Substitutions in an antibody Fv against a HAD-IIIA family hydrolase

The target was a HAD-IIIA family hydrolase from Bradyrhizobium.

Target sequence: MKPVVFFDRDGVLNEDHGYLFEPGKLQWIEGAREAVKTVNDAGYLAFVVTNQSGVARGFYAEPDVEVLHRGMSDELAKVGARIDAFEYCPHHPNAVVAQYRVACVCRKPGPGMLRMLLGRMPSMSREAF

Starting Fv, with VH and VL each numbered sequentially: VH: EVQLQESGPSLVKPSQTLSLTCSVTGDSVSRGGWSWIRKFPGNKLEYMGYIAYNGDTLYHPSLKSRISITRDTSKNQYYLQLNSVTTEDTATYYCARAPLDYWGQGTSVTVSS VL: DIVLTQSPATLSVTPGDSVSLSCRASQSISKSLHWYQQKSHESPRLLIKYASTLESGIPSRFSGSGSGTDFTLSINSVETEDFGMYFCQQDYEDIPTFGGGTKLEIK

Backbone model:
């Protein structure tokens, strides 16, 4: 059985500046990278779950979110830390971008992103951070 | 270094269509969102609308029947068309990247006979 | 529509004074409130995003605060280059809207 910690992204790992998508504008919250390292060292899987309504609003696309998440992984690796998986919800019921105009269970506080991550790792514990 | 520059006529007659171009450098109009804003005499700002990375648009409700925002990704430009203009459409028009972090210099448009 | 009401309409000060500019939203917009400066013959310049985050390259004498419906832009020790128009803008939901502006002018 592998225990799991779920991190929110904006306002937990990085400063919440609204609609962050550019890697050069990423600012880590003090102590966040060390917290991820501590979780890794304790033998926990570390997952990120985040709502990304900027995709729904048309301010940036899913590839921009994925580039940012790869950049975050690279920065964590410099201190020996890792995120084992990222999940994000690009949906909103009032989305400008029609394909994302959905009331989706993946949008927090709905459970959809947690279920996707747990389904990908069938031996996982369901304890959250 | 994202830069935006408006271009188009400075004078348009009532009932005609106002057409403006925004030329973008340092970023791609196929990514992100791209806005038009105008400033009326008296310093009132109005967000006119934007075009998203996939071509979907959001327009100010009062303009919805007259406005069109389109783009040409091969030229890295996006466009404003405002139909059936009146003297009330006299303003300085700005293009800007959503969410409004980079702005063009603005272009003054007068609607007059 | 979310209406933003800025006050005062005009604020006359001497360089070195500290000032506060108010923006009030007609409904809660959480922290989705941004501040712009516009000097004569220039385009608007982003100062503060998301209520309190200073944009890169903006002097530290500028700060923002507030959440929900009441927001404040503060300028500590106004400098001569600070005179001009100040606008708040929300992008919480639907179409963004702007406040009517505050003119900061020399006394």
């Amino acid at each position: 059985m592998k225990p799991v910690v779920f991190f929110d992204r904006d306002g937990v790992l990085n400063e919440d500046h609204g609609y962050l998508f550019e890697p050069g504008k990423l600012q880590w919250i003090e102590g966040a990278r060390e917290a991820v390292k501590t979780v890794n060292d304790a033998g926990y899987l570390a997952f990120v779950v985040t709502n990304q309504s900027g995709v729904a609003r048309g301010f940036y696309a899913e590839p921009d979110v994925e580039v940012l998440h790869r950049g975050m992984s690279d920065e964590l690796a410099k201190v020996g830390a890792r995120i084992d998986a990222f999940e994000y919800c690009p949906h909103h019921p009032n989305a400008v971008v029609a394909q994302y105009r959905v009331a989706c269970v993946c949008r927090k506080p709905g459970p959809g992103m947690l279920r996707m991550l747990l389904g990908r790792m069938p031996s996982m514990s369901r304890e959250a951070f | 270094e994202v830069q935006l520059q408006e271009s188009g006529p400075s004078l348009v007659k009532p009932s005609q269509t106002l057409s403006l171009t925004c030329s973008v450098t340092g970023d791609s109009v196929s990514r992100g969102g791209w806005s038009w804003i105008r400033k009326f005499p008296g310093n009132k700002l109005e967000y006119m609308g934007y075009i998203a990375y996939n071509g979907d648009t959001l327009y100010h409700p009062s303009l919805k029947s007259r406005i069109s925002i389109t783009r040409d990704t091969s030229k890295n430009q996006y466009y404003l068309q405002l139909n059936s203009v009146t003297t009330e459409d006299t303003a300085t028009y700005y293009c800007a990247r959503a969410p409004l972090d980079y702005w063009g210099q603005g272009t003054s448009v007068t609607v007059s006979s | 529509d979310i209406v933003l009401t800025q006050s005062p309409a005009t604020l006359s000060v001497t360089p070195g004074d500290s000032v506060s500019l108010s923006c009030r939203a007609s409904q809660s917009i959480s922290k989705s409130l941004h501040w712009y400066q516009q000097k004569s013959h220039e385009s608007p310049r982003l100062l503060i995003k998301y209520a309190s985050t200073l944009e890169s390259g903006i002097p530290s004498r500028f700060s923002g605060s507030g959440s929900g419906t009441d927001f404040t832009l503060s300028i500590n020790s106004v400098e001569t280059e600070d005179f001009g128009m100040y606008f708040c803008q929300q992008d919480y939901e639907d179409i963004p809207t702007f406040g009517g502006g505050t003119k900061l002018e020399i006394k």

All structures and binding changes described here were computed predictions, and none was measured in the laboratory.

Trial 1 combined VH G33A and L58W with VL E93W. VH Gly33 had made a backbone hydrogen bond with target Gly58, VH Leu58 had rested on target Val96, and VL Glu93 had only grazed target Arg57. The predicted effect was positive, and this design became the parent sequence. VH Ala33 now met target Phe59, VH Trp58 stayed on Val96, and VL Trp93 spread across target Ser53, Arg57, His92 and Asn94. The broad indole ring probably covered surface that glutamate had left unused, although its share of the gain was not isolated.

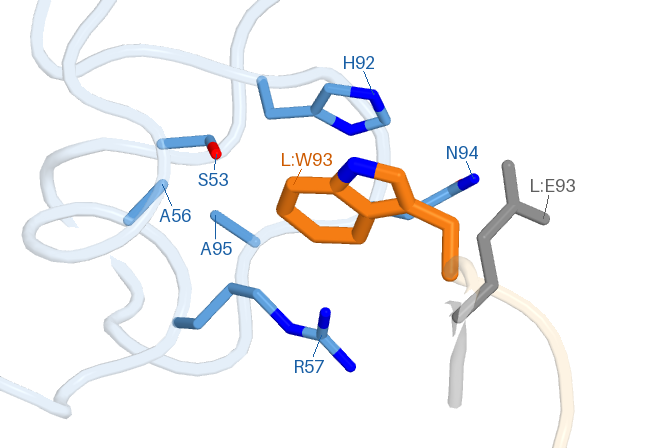
VL E93W near target Ser53, Arg57, His92 and Asn94, with the old side chain gray, the new one orange and target residues blue. Here and below, any dashes link polar atoms that lie close in one sampled model; the text counts only contacts that most of the models share.

Trial 2 introduced VH A98F, in CDR-H3, and VL K49N, in the framework. The alanine had touched target Phe59, while the lysine had just brushed target His17. The pair was predicted to be beneficial and was carried forward. VH Phe98 reached target Tyr19 and Phe21 as well as Phe59, and VL Asn49 hydrogen-bonded to the His17 backbone. Either could have helped, since a phenyl ring suits an aromatic cluster and an amide suits exposed backbone.

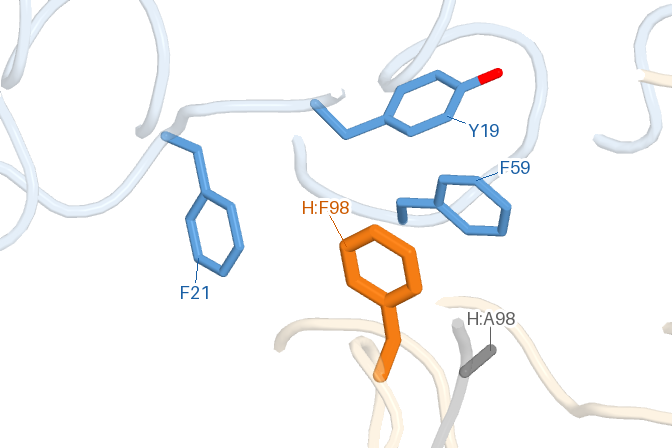
VH A98F with target Tyr19, Phe21 and Phe59.

Trial 3 made two substitutions in CDR-H2, VH Y53G and D56G. Tyr53 had lain against target Gly58, Tyr60, Ala61 and Val97 and hydrogen-bonded to the Val55 backbone. Asp56 had touched target Val97 and bonded to the Ala98 backbone. The predicted effect was strongly negative, and the parent sequence was kept. The complex could no longer be modelled reliably, so new contacts could not be read. Removing both side chains plausibly stripped away support while making the loop more flexible.

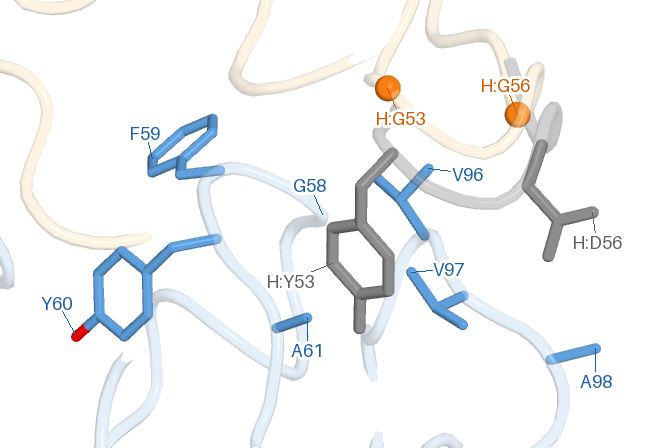
VH Y53G and D56G with target residues 58 to 61 and 96 to 98.

Trial 4 tested VH G32W, N54V and W58K. Gly32 had been at the fringe of target Gly58 and Phe59, Asn54 had touched target Val97, and Trp58 had covered target Val96. The combination was predicted to be deleterious and was dropped. VH Trp32 reached target Phe21, Tyr60 and Asp64, and the other two positions kept their partners, so the contacts did not explain the result. Lysine may have been a poorer neighbour for valine, or tryptophan too bulky at position 32.

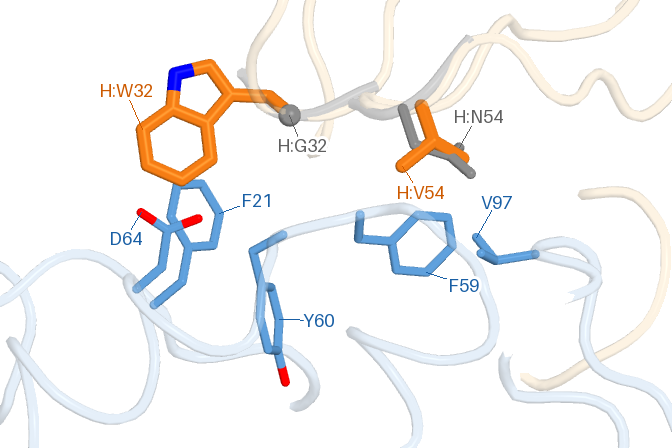
VH G32W and N54V with target Phe21, Tyr60, Asp64 and Val97.

In trial 5, the substitutions were VL Y50K and W93L. Tyr50 had lain along target Asp16, His17 and Gly18, with a hydrogen bond to Asp16, and Trp93 had covered the patch around target Arg57 and His92. These changes were set aside because their predicted effect was negative. VL Lys50 formed a salt bridge with Asp16 but left His17, and VL Leu93 offered only a backbone hydrogen bond to Arg57. The new charge pair apparently could not make up for the lost aromatic surface.

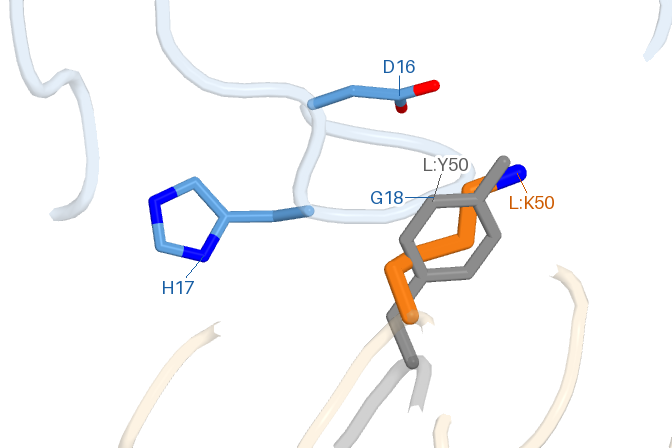
VL Y50K with target Asp16, His17 and Gly18.

Trial 6 brought together VH Y50L, VL N49H and VL T53L. VH Tyr50 had hydrogen-bonded to the target Arg57 backbone while contacting Phe59 and Val96. VL Asn49 and Thr53 had both hydrogen-bonded to target His17. Predicted to be deleterious, the set was not retained. VH Leu50 scarcely reached Phe59, and VL His49 and Leu53 touched His17 without those bonds. The loss of well-placed polar groups was a likely cause.

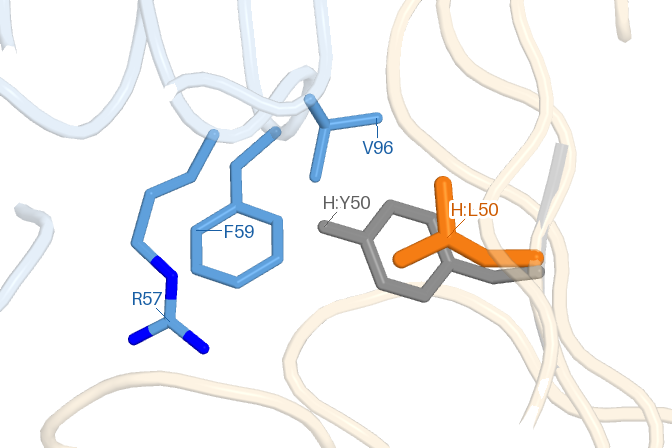
VH Y50L with target Arg57, Phe59 and Val96.

Trial 7 paired VH F98L with VL Y50R. The phenylalanine had contacted target Tyr19, Phe21 and Phe59, and the tyrosine had followed the target loop from Asp16 to Gly18. The predicted effect was negative, leaving the parent sequence unchanged. VL Arg50 kept the loop contacts and formed a salt bridge with Asp16, but VH Leu98 reached only Phe59. Reduced coverage of the aromatic cluster was the clearest structural cost, though arginine may also have contributed.

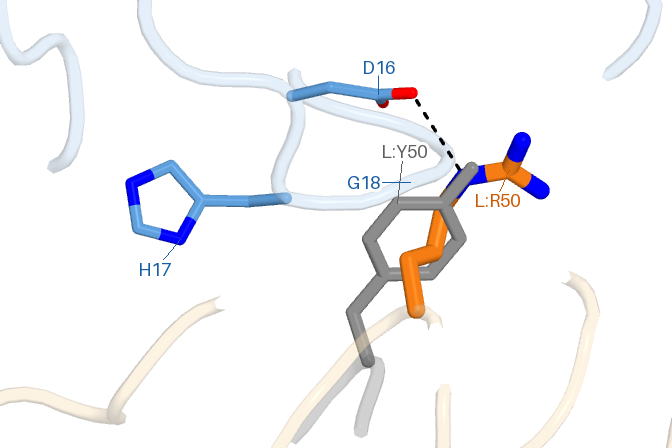
VL Y50R with target Asp16, His17 and Gly18.

Trial 8 examined VH G32V and VL P96L. The glycine had made only glancing contact with target Gly58 and Phe59, and the proline had no consistent target partner. Together they were predicted to be beneficial, and both entered the parent sequence. VH Val32 settled against target Phe21, while VL Leu96 merely grazed target Arg57. Backbone hydrogen bonds also appeared between VH Ala33 and target Phe59 and between VH Tyr53 and target Gly58. The gain may therefore have reflected better loop seating as well as the new nonpolar contact.

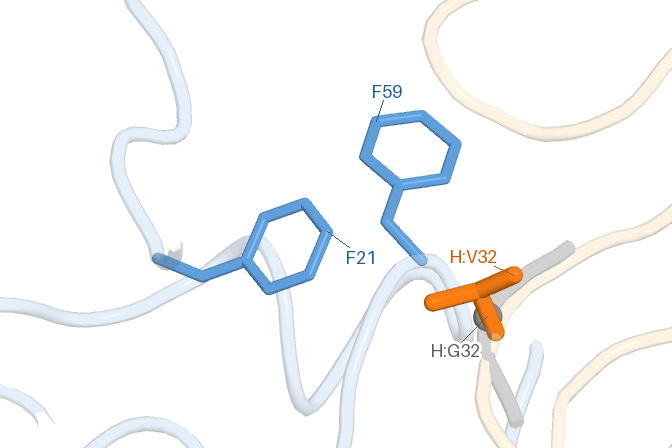
VH G32V with target Phe21 and Phe59.

Trial 9 applied VH R31Y and F98A. Arg31 had skimmed target Phe21, Tyr60, Ala61 and Asp64, whereas Phe98 had sat in the aromatic cluster. The predicted effect was negative, and neither was kept. VH Tyr31 leaned on Phe21, but VH Ala98 had no lasting target contact, and the backbone bonds gained in trial 8 disappeared. A ring at position 31 seemingly could not replace the one at 98.

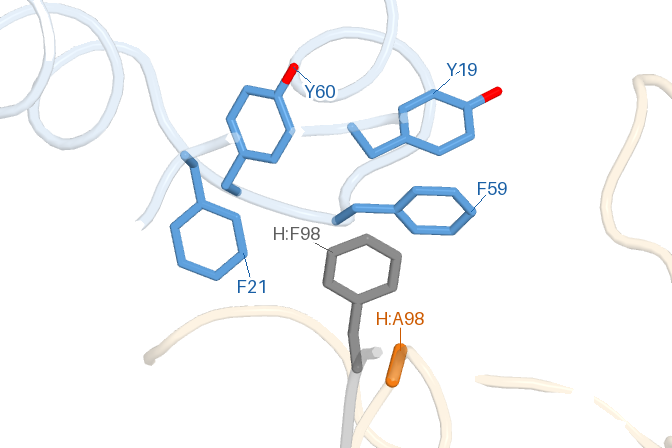
VH F98A with target Tyr19, Phe21, Phe59 and Tyr60.

Trial 10 consisted of VH Y50I and VL W93Q. The tyrosine had linked the target Arg57 backbone with Phe59 and Val96, and the tryptophan had rested against target Ser53, Arg57 and His92. This variant was predicted to be deleterious and was discarded. VH Ile50 retained only Phe59, and VL Gln93 made just a backbone hydrogen bond to Arg57. A salt bridge appeared between VL Asp94 and Arg57 but, as in trial 5, probably did not offset the missing rings.

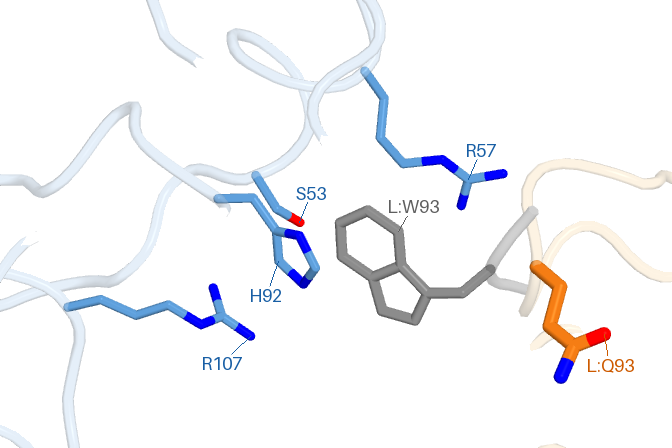
VL W93Q with target Ser53, Arg57, His92 and Arg107.

Trial 11 involved VH A33P, A52P and Y53F. Ala33 had touched target Phe59 and bonded to its backbone, and Ala52 had touched target Gly58. Tyr53 had spanned target Val55, Gly58, Tyr60, Ala61 and Val97. The predicted effect was large and negative, so the parent sequence stood. The prolines kept their neighbours, but the backbone bond at VH position 33 was gone, and VH Phe53 lost Val55, Val97 and the tyrosine's hydrogen bonds. Proline lacks a backbone NH and restricts loop shape, which may have mattered more than the missing hydroxyl.

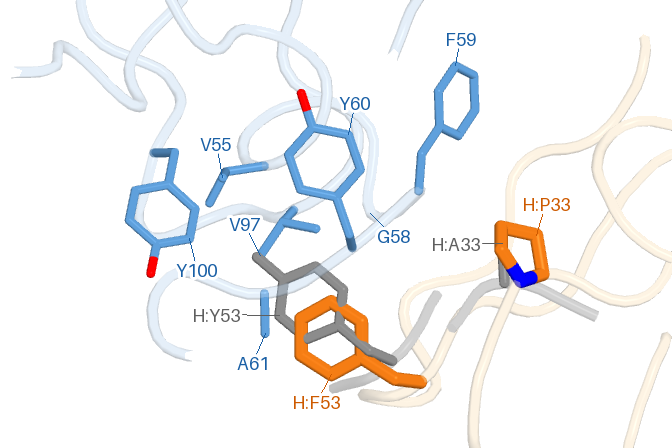
VH Y53F and A33P with target Val55, Gly58, Phe59, Tyr60, Ala61 and Val97.

Trial 12 tried VH A52S and Y53V, replacing the alanine beside target Gly58 and the tyrosine that stretched from target Val55 to Val97. The pair was predicted to be neutral and was not adopted. VH Ser52 still touched Gly58. VH Val53 gave up Val55 and Val97 but kept Gly58, Tyr60 and Ala61, along with the backbone bond to Gly58. At least alongside Ser52, those central contacts seemed sufficient without the ring or its hydroxyl.

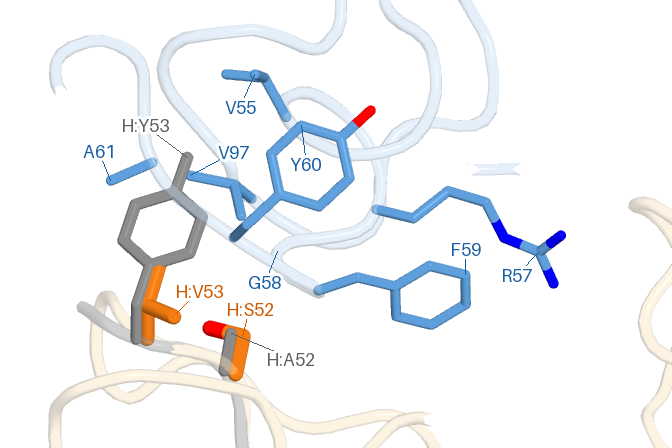
VH Y53V and A52S with target Val55, Gly58, Tyr60, Ala61 and Val97.

Trial 13 joined VH Y53R with VL Y50D. The VH tyrosine had lain over target Gly58, Tyr60 and Ala61, and the VL tyrosine had hydrogen-bonded to target Asp16. The result was predicted to be strongly deleterious, and the design was abandoned. VH Arg53 gained a salt bridge with target Asp64 and kept its backbone bond to Gly58, but no longer nestled against that residue. VL Asp50 placed a negative charge beside Asp16. That repulsion was a plausible cause, although the two effects were not separated.

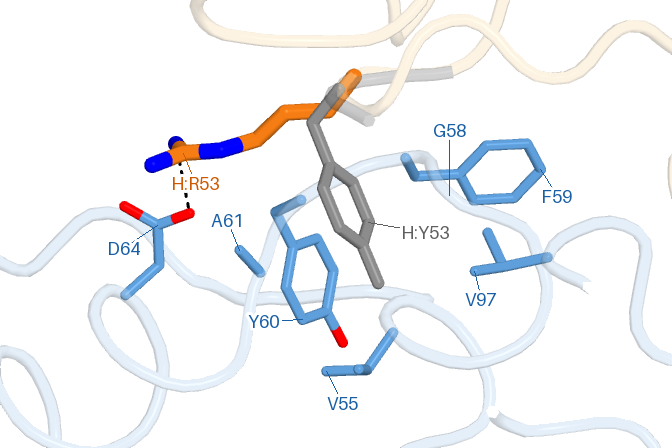
VH Y53R with target Gly58, Tyr60, Ala61 and Asp64.

Trial 14 combined VH F98L with VL L96P, a return to the starting proline. Phe98 had contacted target Tyr19, Phe21 and Phe59, and Leu96 had lightly touched target Arg57. The predicted effect was negative, and the parent sequence remained. VH Leu98 again reached only Phe59, and VL Pro96 had no persistent contact. Hydrogen bonds from VH Ala33 to Phe59 and from VH Tyr53 to target Val55 were also lost. Every trial that replaced Phe98 fared worse, suggesting that its ring mattered, though it was never changed alone.

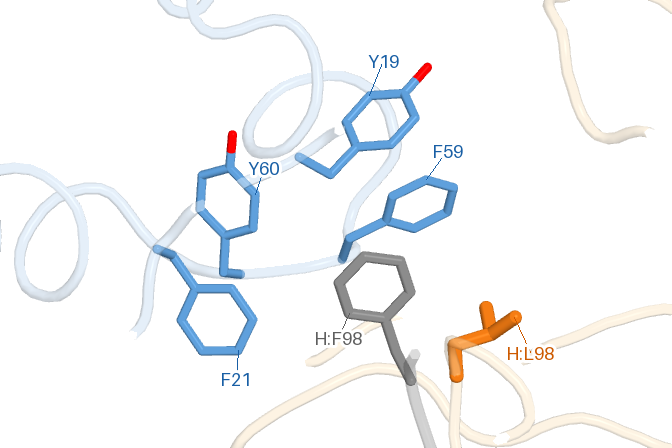
VH F98L with target Tyr19, Phe21, Phe59 and Tyr60.

The best design overall came from trial 8. It carried VH G32V, G33A, L58W and A98F with VL K49N, E93W and P96L. Its interface was modelled with confidence, and its predicted binding was far better than that of the starting Fv.

Final sequence: VH: EVQLQESGPSLVKPSQTLSLTCSVTGDSVSRVAWSWIRKFPGNKLEYMGYIAYNGDTWYHPSLKSRISITRDTSKNQYYLQLNSVTTEDTATYYCARFPLDYWGQGTSVTVSS VL: DIVLTQSPATLSVTPGDSVSLSCRASQSISKSLHWYQQKSHESPRLLINYASTLESGIPSRFSGSGSGTDFTLSINSVETEDFGMYFCQQDYWDILTFGGGTKLEIK

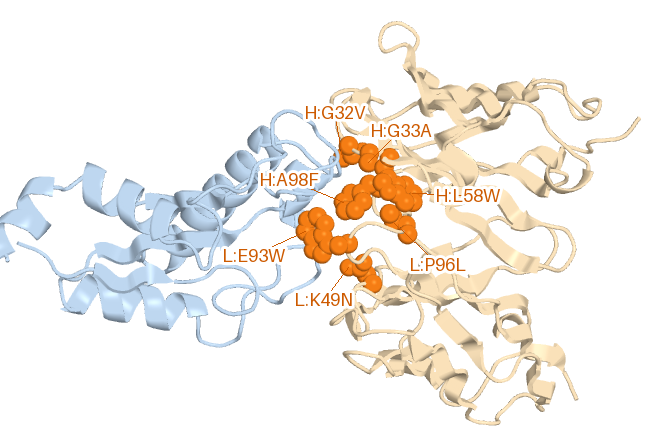
The whole final complex, with the target pale blue, the binder pale orange and side chains that differ from the start as orange spheres.

For this target, the predictions favored aromatic coverage supported by hydrogen bonds to exposed backbone. Target Tyr19, Phe21 and Phe59 were best served by phenylalanine at VH 98, with compact nonpolar residues at VH 32 and 33. Around target Arg57, His92 and Val96, the preferred designs had tryptophan at VL 93 and VH 58 and tyrosine at VH 50, whose hydroxyl could reach the Arg57 backbone. Target Gly58, Tyr60 and Ala61 accepted tyrosine at VH 53, or valine alongside Ser52, while VH Asp56 bonded to the target Ala98 backbone. The loop from target Asp16 to Gly18 suited tyrosine at VL 50, flanked by small hydrogen-bonding residues at VL 49 and 53.

The predictions disfavored designs with paired glycines at VH 53 and 56, prolines at VH 33 and 52, an acid facing target Asp16, or aromatic contacts traded for salt bridges. Because substitutions were always tested in groups, each of these preferences remained an inference.